The surface this antibody covers is a patch of beta strands and their adjoining loops on a fibronectin type-III domain of the human collagen alpha-1(VII) chain. A surface like this offers a binder side chains to rest against and backbone groups to hydrogen-bond with.

The target sequence: ALGTLHVVQRGEHSLRLRWEPVPRAQGFLLHWQPEGGQEQSRVLGPELSSYHLDGLEPATQYRVRLSVLGPAGEGPSAEVTARTESPRV

The starting antibody Fv: VH: EVQLVQSGAEVKKPGSSVKVSCKASGGTFSDYYISWVRQAPGQGLEWMGVISPGDGDTNYAQKFQGRVTITADESTSTAYMELSSLRSEDTAVYYCARSLTWYGPLDYWGQGTLVTVSS VL: NFMLTQPHSVSESPGKTVTISCTRSSGSIQEVAVQWYQQRPGSAPTTVIYEDSKRPSGVPDRFSGSIDSSSNSASLTISGLKTEDEADYYCQSYDVKATEAVFGGGTKLTVL

This is the structural model for those sequences.
């Protein structure tokens, strides 16, 4: 089962994510969606328990969801909301 | 060092079934995902389904659901694909192929098994 | 379900560079890793690119893979083209919702 999805570091264009290892996962499906924008997704390797999500807009709130993948497709998920850092001026 | 060796060519009549074997050597068979992919003469690759030999879980392409059965025997490190209700359009080379992860590459392929369906 | 569309054929002279495209019909090409296979006549396919851009051991560095999000496509590029590169090339990814592998239709590369 998937536990809590954590944002452990925030950058101007990135969020560093962490979750507890999931034995026997066949992969993970990561979704992220900026406030008012379009959702994107990416399949992550089954061995991962952290991920550096980059290519994000600065000063932007993101809804981030991570699902465990199994033989029948997308399974249990966890979600977190976080804002990227503002540009330094 | 991983090898996948398939059973020999088959000639079948319409309406019959065929069962192709795929024996793996090297590595740990229970950790593999074994896919079956076919290729009609002059045509492209078509994925049929996959088995996880360690837990026996399978998934089949919707096109073949109800006609294909994929099985595995861990004691002999052999996967099997059975296709029933054969038609002439099922004439193809049938490959088995391995991946180590569900969404990973098919990194080792068997030599292929020609199945000819003719009256 | 999505499709992966490749040109039916491409040709180019030895020493030149060719690019084979692989366009995903729905959903993002970035969602799932893209693999590329080479198939010479009479042989089983072999992997030349995995995880979008990685090469297996033994595959020359003149083979490269890339992703273009704006066109929703993957590309296989072969530089320094050799006659031995003449083969069929297939891209492949996975449909997460359908739980299926998806192959492109294949591209016949002719080296003139």
């Amino acid at each position: 089962a998937l536990g809590t999805l954590h944002v452990v570091q925030r950058g101007e264009h990135s969020l560093r994510l962490r979750w507890e290892p999931v034995p026997r996962a066949q992969g993970f499906l990561l979704h992220w969606q900026p406030e008012g924008g379009q959702e994107q997704s990416r399949v992550l390797g089954p061995e991962l328990s952290s991920y550096h999500l980059d290519g994000l807009e600065p000063a932007t709130q993101y809804r981030v969801r991570l699902s465990v993948l199994g033989p029948a497709g997308e399974g249990p998920s966890a979600e977190v909301t976080a804002r990227t850092e503002s540009p330094r001026v | 060092e991983v090898q996948l060796v398939q059973s020999g060519a088959e000639v079948k009549k319409p309406g019959s079934s065929v069962k192709v074997s795929c024996k793996a050597s090297g590595g740990t068979f229970s950790d593999y995902y074994i896919s079956w992919v076919r290729q009609a003469p002059g045509q492209g690759l078509e994925w049929m389904g996959v088995i996880s030999p360690g837990d026996g879980d399978t998934n089949y392409a919707q096109k073949f659901q109800g006609r294909v059965t994929i099985t595995a025997d861990e004691s002999t490190s052999t996967a099997y694909m059975e296709l029933s209700s054969l038609r002439s359009e099922d004439t193809a080379v049938y490959y088995c192929a391995r991946s180590l992860t569900w969404y990973g590459p098919l990194d080792y392929w068997g030599q292929g098994t020609l199945v000819t369906v003719s009256s | 379900n999505f499709m992966l569309t490749q040109p039916h054929s491409v040709s180019e002279s030895p020493g030149k560079t060719v690019t084979i495209s692989c366009t995903r019909s729905s959903g993002s090409i970035q969602e799932v890793a893209v693999q590329w296979y080479q198939q010479r006549p009479g042989s089983a396919p072999t992997t030349v690119i995995y995880e979008d851009s990685k090469r297996p051991s033994g595959v020359p560095d003149r083979f490269s893979g890339s992703i273009d999000s704006s066109s929703n496509s993957a590309s296989l590029t072969i530089s320094g083209l050799k006659t031995e590169d003449e083969a069929d090339y297939y891209c492949q990814s996975y449909d997460v919702k359908a739980t299926e592998a998806v192959f492109g239709g294949g591209t016949k590369l002719t080296v003139l």

All the structures here are generated by a model, and the effects on binding are predicted from them rather than measured. Antibody residues carry H: for the heavy chain or L: for the light chain, while target residues have no prefix. Numbering runs sequentially along each chain. A script picks the replacements, and each variant is built on and compared with the best design so far, called the reference.

Before H:Y33->T + H:D57->N + L:V32->M goes on the order sheet, does it hurt binding? In the starting design, H:Y33 rests against Q26, H:D57 against P71 and L:V32 against V43.

Result: Yes, predicted binding suffers badly, and the starting design remains the reference. The model cannot place this variant reliably. Three contact residues change together, so the blame cannot be assigned to one.

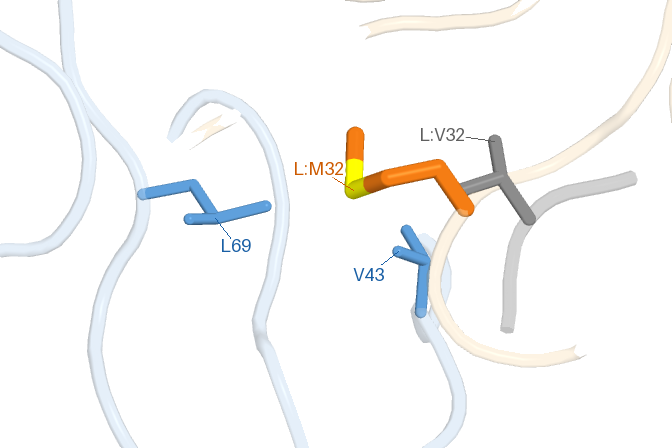
L:V32->M beside V43 and L69, with the old side chain in gray, the new one in orange and target residues in blue. These views use one predicted model apiece and draw its polar contacts as dashes; the text follows the consensus of the predictions, so the two can differ.

Should I worry about what H:Y103->N + L:E31->Y does to binding? H:Y103 lies against V43 and L69. L:E31 touches and hydrogen-bonds to S41, and its backbone bonds to the backbone of V43.

Result: Yes, binding is predicted to be much worse, and the variant is dropped. No dependable pose emerges. Trading an aromatic ring for a small amide plausibly costs hydrophobic contact, though the light-chain replacement could matter too.

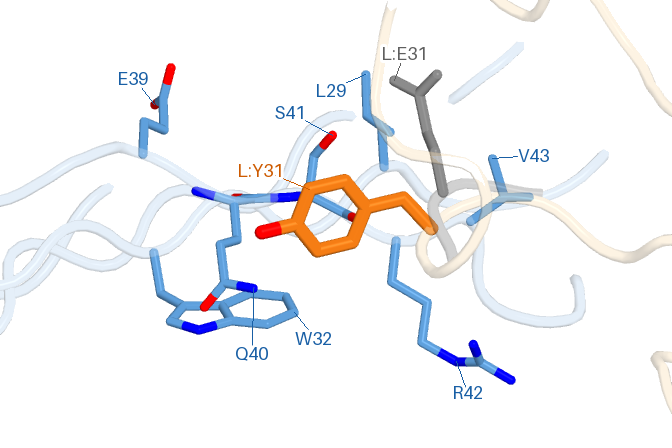
L:E31->Y, laid onto the earlier design's pose, with L29, W32 and E39 through V43.

Does H:Y33->S + H:W102->R improve recognition of the target? Both aromatic residues contact Q26, and H:W102 also reaches P71.

Result: Yes, predicted recognition improves, and this becomes the reference. H:S33 makes no lasting contact, while H:R102 keeps Q26 and gives up P71. The contacts alone do not explain the gain.

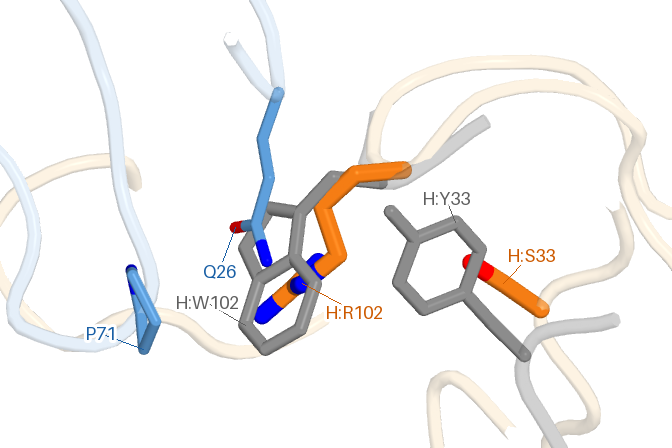
H:W102->R and H:Y33->S with Q26 and P71.

Does L:T99->F favor or disfavor binding? This threonine in CDR-L3 only grazes the target loop at P71, A72 and G73.

Result: It strongly disfavors binding in the model, so the threonine stays. The variant's placement is uncertain. A rigid ring may be hard to fit beside that loop, even where the original residue makes little contact.

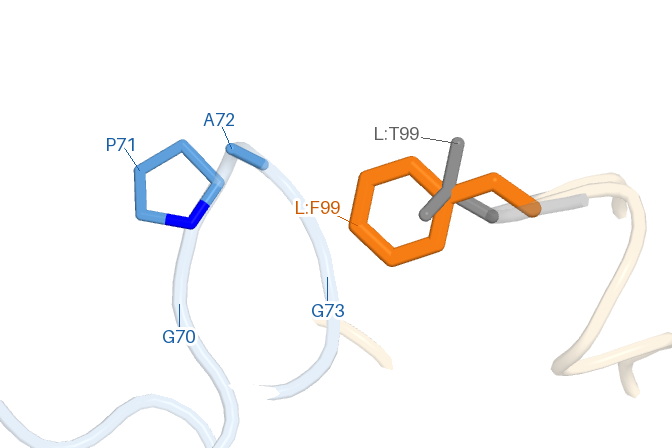
L:T99->F beside G70, P71, A72 and G73.

What is the effect of L:V32->M alone on how well the antibody recognizes the target? The valine, in CDR-L1, sits against V43.

Result: Predicted recognition suffers greatly, and the reference stands. The model finds no convincing pose. Both residues are hydrophobic, so the likely issue is shape: valine is short and branched, methionine long and flexible. This replacement could also account for the first variant's loss, although that does not clear its companions.

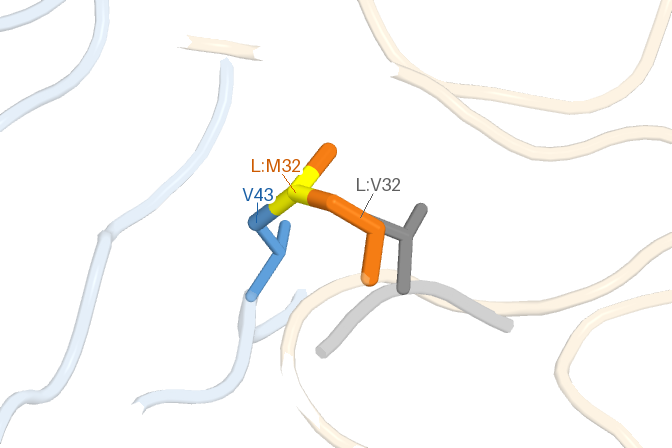
L:V32->M next to V43.

Before I order H:D57->I + H:N59->Y + H:R102->Y + L:Q30->H, will it hurt binding? H:D57 touches P71, and H:N59 hydrogen-bonds to that proline's backbone. H:R102 leans on Q26, and L:Q30 has a backbone hydrogen bond to R42.

Result: Yes, computed binding falls sharply, and none of the four is kept. With no trustworthy pose, the cause is unclear. Crowding from larger CDR-H2 side chains near P71 is one possibility.

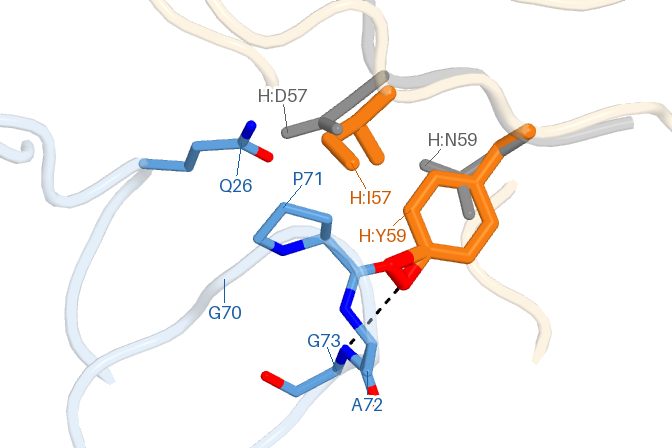
H:N59->Y and H:D57->I with Q26 and G70 through G73.

Is H:L100->K + H:T101->Y + H:R102->W + L:T99->L any cause for concern? H:L100 has no stable contact, H:T101 meets P46, H:R102 meets Q26, and L:T99 brushes P71 through G73.

Result: No, it seems to leave predicted binding about the same, so the reference is unchanged. The pose shifts. H:K100 still lacks a steady partner, H:Y101 rests on P46, and L:L99 lies against A72 and G73. H:W102 contacts G70 and P71 and hydrogen-bonds to the G70 backbone. New contacts evidently need not add up to a better interface.

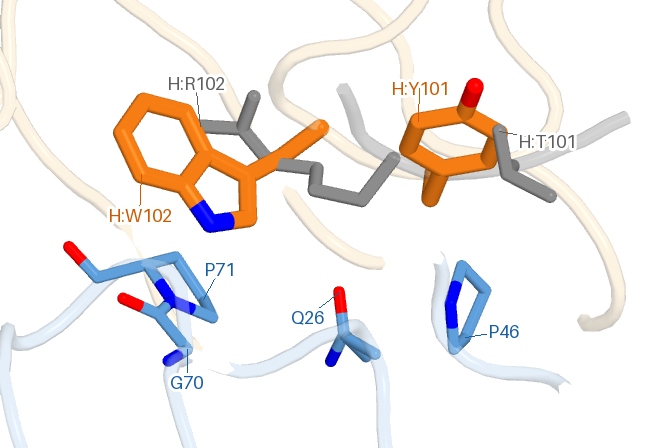
H:R102->W and H:T101->Y with Q26, P46, G70 and P71.

Does L:E31->V confer better recognition? The glutamate sits against S41 and hydrogen-bonds to it, while pairing backbone to backbone with V43.

Result: Yes, predicted recognition improves greatly, and this is the new reference. L:V31 retains the backbone bond with V43 and nestles against S41 and R42. Valine favors an extended backbone, which may suit pairing with a target strand.

The antibody also shifts. H:D57 and H:N59 let go of P71, H:T101 moves from P46 to E47, H:R102 picks up P46, and H:Y103 gains a hydrogen bond to the Q26 backbone. One light-chain replacement thus rearranges the heavy-chain contacts, which may supply part of the benefit.

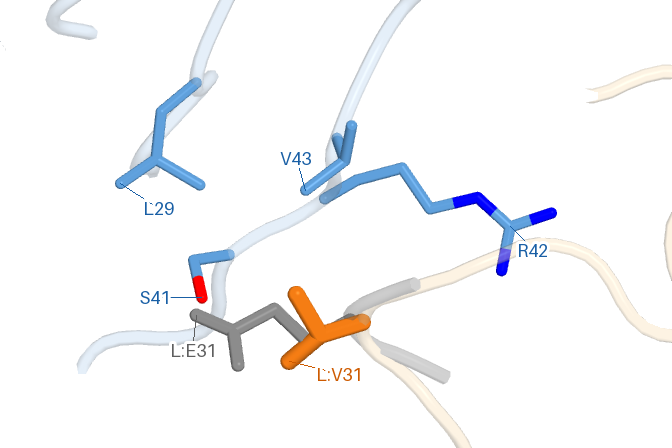
L:E31->V with L29, S41, R42 and V43.

Is H:S33->Y + H:T101->S + L:T99->L favorable or unfavorable for binding? H:T101 now rests against E47, while the other two residues have no consistent contact.

Result: It is predicted to favor binding, and all three replacements carry forward. H:S101 and the restored H:Y33 both hydrogen-bond to E47, and L:L99 settles against Q26. Hydroxyl groups are good partners for a carboxylate, which offers a likely explanation, though no single replacement can claim the credit.

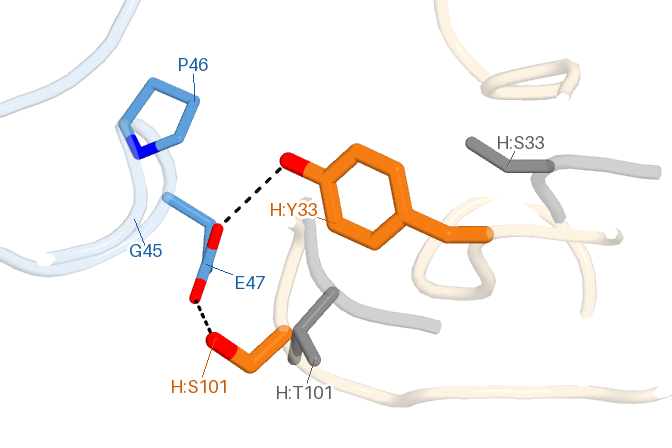
H:T101->S and H:S33->Y with G45, P46 and E47.

How does H:L100->Y + H:S101->H + L:Q30->K + L:V32->Q affect recognition? H:L100 skims E47, and H:S101 hydrogen-bonds to it. L:Q30 makes its backbone bond to R42, and L:V32 touches V43.

Result: Modeled recognition suffers severely, so the reference holds. The complex is too uncertain to interpret. Putting a longer, polar glutamine against V43 is one suspect, and disturbing the E47 site is another.

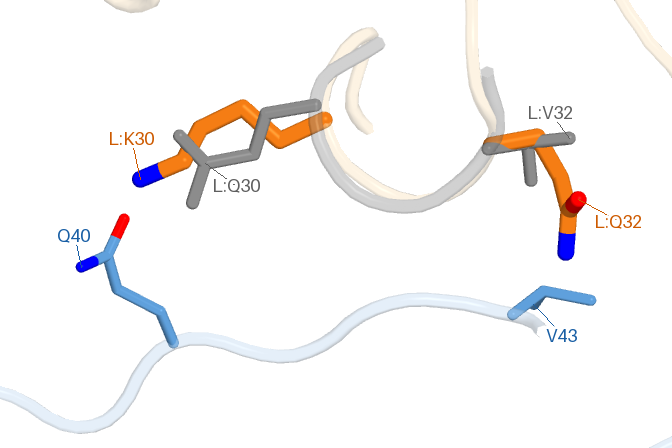
L:V32->Q and L:Q30->K, overlaid on the earlier design's pose, with Q40 and V43.

If H:Y33->H + L:V31->I + L:A33->V + L:D52->E goes into my order, does binding pay a price? H:Y33 hydrogen-bonds to E47. L:V31 touches R42 and pairs with the V43 backbone, L:A33 grazes R42, and L:D52 forms a salt bridge with R42.

Result: Yes, expected binding drops steeply, and the variant is discarded. Yet all those interactions survive, and L:I31 also lies against S41 and V43. The contacts do not account for the loss, although three slightly larger side chains around R42 might strain the fit.

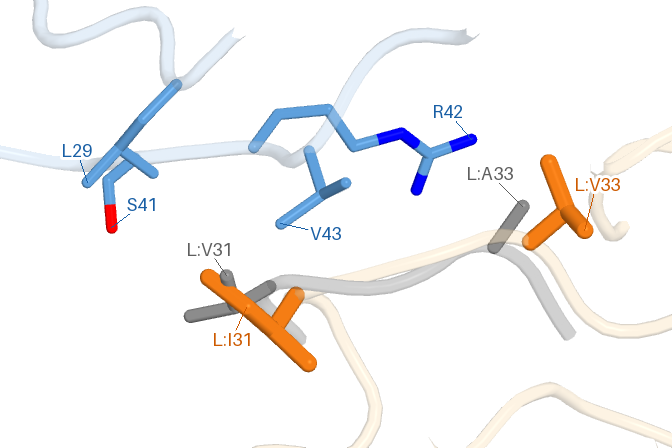
L:V31->I and L:A33->V with L29, S41, R42 and V43.

Should I be nervous about H:R102->W + L:A33->F? H:R102 lies on P46 and has a backbone hydrogen bond to E47, while L:A33 only just reaches R42.

Result: Yes, binding is predicted to worsen greatly, and neither replacement is kept. The model settles on no clear pose. Tryptophan at H:102 is accommodated in earlier designs, so either the present arrangement suits it less or the phenylalanine is too large near R42, or both.

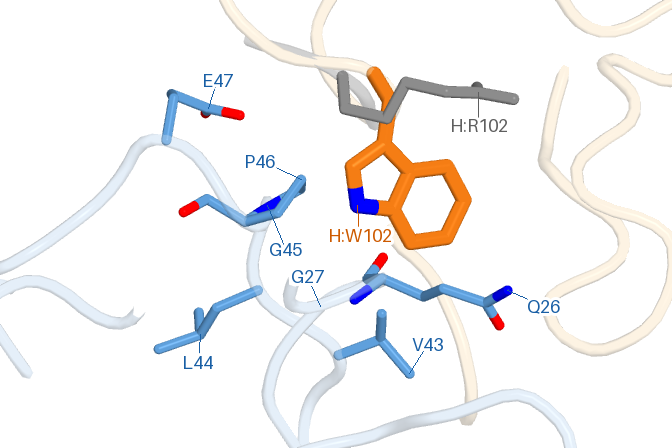
H:R102->W, placed on the earlier design's pose, with Q26, G27 and V43 through E47.

Does H:L100->G + H:P105->A + L:Q30->G + L:A101->G give improved recognition? H:L100 brushes E47, and L:Q30 has its backbone bond to R42. Neither H:P105 nor L:A101 touches the target consistently.

Result: Yes, computed recognition improves, and the variant becomes the reference. The contacts at these positions stay the same, including the bond from L:G30 to R42, which needs no side chain. Smaller residues may let the loops settle more comfortably, but the contacts give no direct explanation.

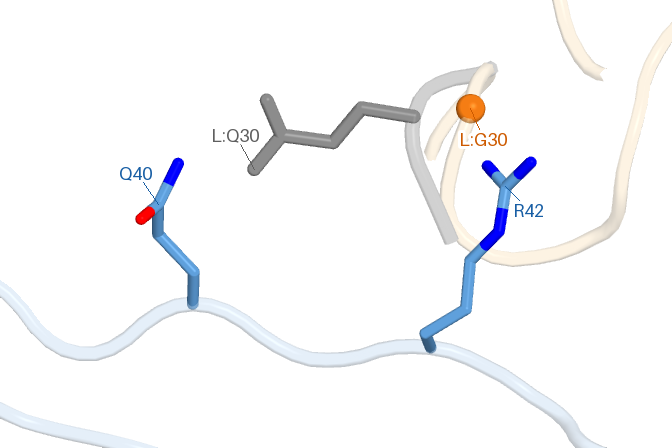
L:Q30->G with Q40 and R42.

Does H:S101->D + H:Y103->F + L:D52->I work for or against binding? H:S101 hydrogen-bonds to E47, and L:D52 pairs with the charge of R42. H:Y103 bonds to the Q26 backbone and lies along V43, L44, G45 and P46.

Result: It works heavily against predicted binding and is set aside. There is no reliable pose, but chemistry suggests three possible costs. Aspartate brings a negative charge near E47, phenylalanine lacks tyrosine's hydroxyl, and isoleucine cannot form a salt bridge.

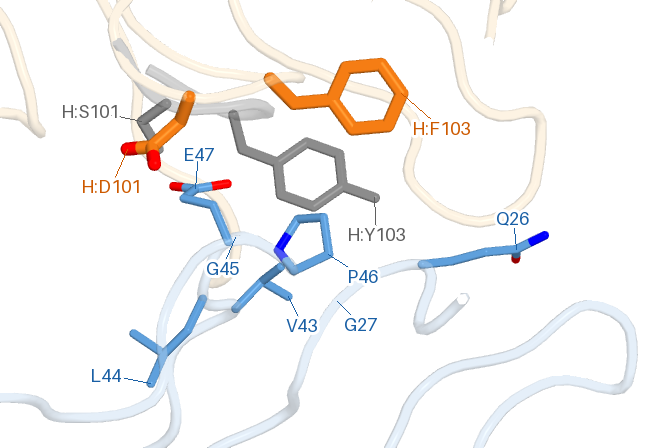
H:Y103->F and H:S101->D, laid onto the earlier design's pose, with Q26, G27 and V43 through E47.

Can you help me understand what L:V32->L does to recognition? The valine still rests on V43.

Result: Predicted recognition suffers, so valine stays. Leucine keeps the contact with V43, but L:V96 in CDR-L3 loses its own contact with that residue. The extra carbon may keep a neighbor from sharing the same small hydrophobic spot.

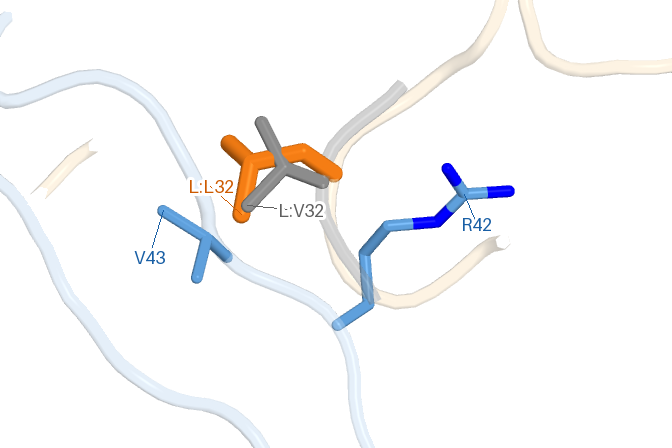
L:V32->L with R42 and V43.

Before H:S101->Y joins the order sheet, does it harm binding? This serine in CDR-H3 hydrogen-bonds to E47.

Result: Yes, modeled binding is far weaker, and serine is retained. The variant cannot be positioned with confidence. Tyrosine appears here in an earlier, neutral variant, where it rests on P46. In the present pose, its ring may be too large to put a hydroxyl where serine does.

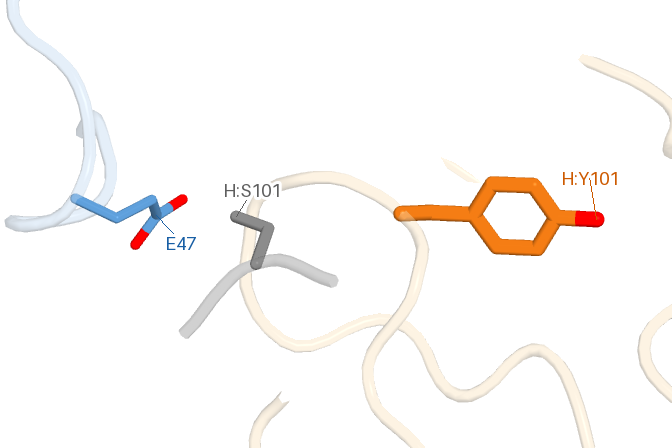
H:S101->Y, overlaid on the earlier design's pose, with E47.

Need I worry about H:R102->I? The arginine rests against P46 and makes a backbone hydrogen bond to E47.

Result: Yes, binding is expected to be much worse, and arginine stays. No well-defined complex emerges. Isoleucine could in principle make the same backbone bond, so its shorter, branched side chain may fit poorly against P46 or distort the loop. Losing a positive charge near E47 could also contribute.

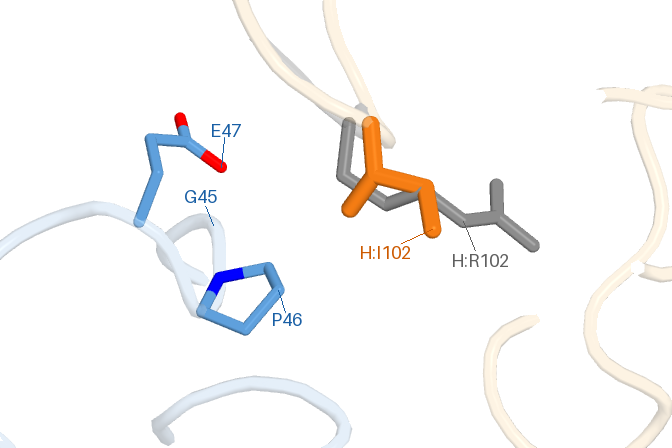
H:R102->I, placed on the earlier design's pose, with G45, P46 and E47.

Does H:S101->H on its own improve recognition? The serine's contact is again its hydrogen bond to E47.

Result: No, predicted recognition worsens, and the reference stands. Histidine preserves the bond to E47 and adds contact with P46, but H:Y103 loses its hold on that proline. The larger residue seems to gain its contact at a neighbor's expense.

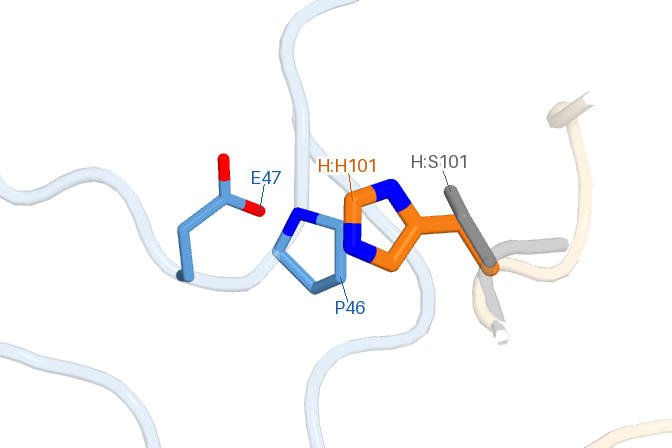
H:S101->H with P46 and E47, the old binder laid onto the new pose.

The best design overall is the reference established by H:L100->G + H:P105->A + L:Q30->G + L:A101->G. It also inherits H:T101->S, H:W102->R, L:E31->V and L:T99->L, with H:Y33 back as it began. It is predicted to bind far better than the starting design, and its interface is modeled with confidence.

The final sequence: VH: EVQLVQSGAEVKKPGSSVKVSCKASGGTFSDYYISWVRQAPGQGLEWMGVISPGDGDTNYAQKFQGRVTITADESTSTAYMELSSLRSEDTAVYYCARSGSRYGALDYWGQGTLVTVSS VL: NFMLTQPHSVSESPGKTVTISCTRSSGSIGVVAVQWYQQRPGSAPTTVIYEDSKRPSGVPDRFSGSIDSSSNSASLTISGLKTEDEADYYCQSYDVKALEGVFGGGTKLTVL

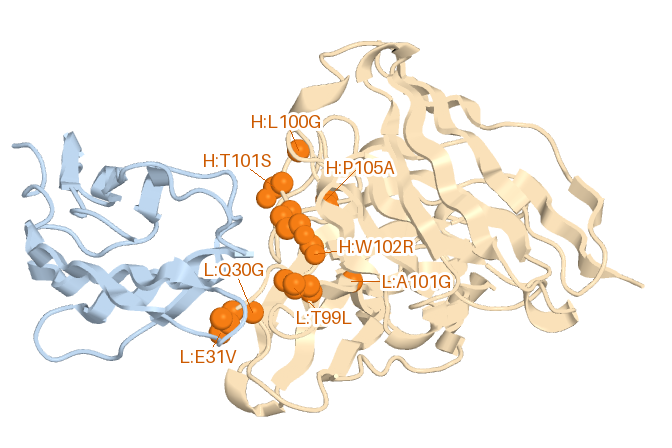
The whole final complex, with the target in pale blue, the binder in pale orange and side chains that differ from the start as orange spheres.

So what does this target want from a binder? Along the strand containing R42 and V43, the predictions favor backbone hydrogen bonds from L:G30 and L:V31, with compact valines at L:32 and L:96 sharing V43. Valine in place of glutamate at L:31 is the clearest single gain. Acidic residues meet the target's arginines, L:D52 pairing with R42 and H:D55 with R24, though neither is tested alone.

Around P46 and E47, the predictions favor hydroxyl donors at H:Y33 and H:S101 and a long arginine side chain at H:102. H:Y103 spans V43 through P46 and bonds to the backbone of Q26, a residue that L:L99 also touches. Small residues at H:100, H:105, L:30 and L:101 are favored as a group.

The predictions argue against longer side chains at L:32, rings at H:101 once it faces E47, isoleucine at H:102 and, at least in the earlier pose, phenylalanine at L:99. Added bulk around R42 is also suspect, though it is only tried alongside other replacements. On this surface, the modeled fit tends to be best when each side chain leaves its neighbors room to make their own contacts.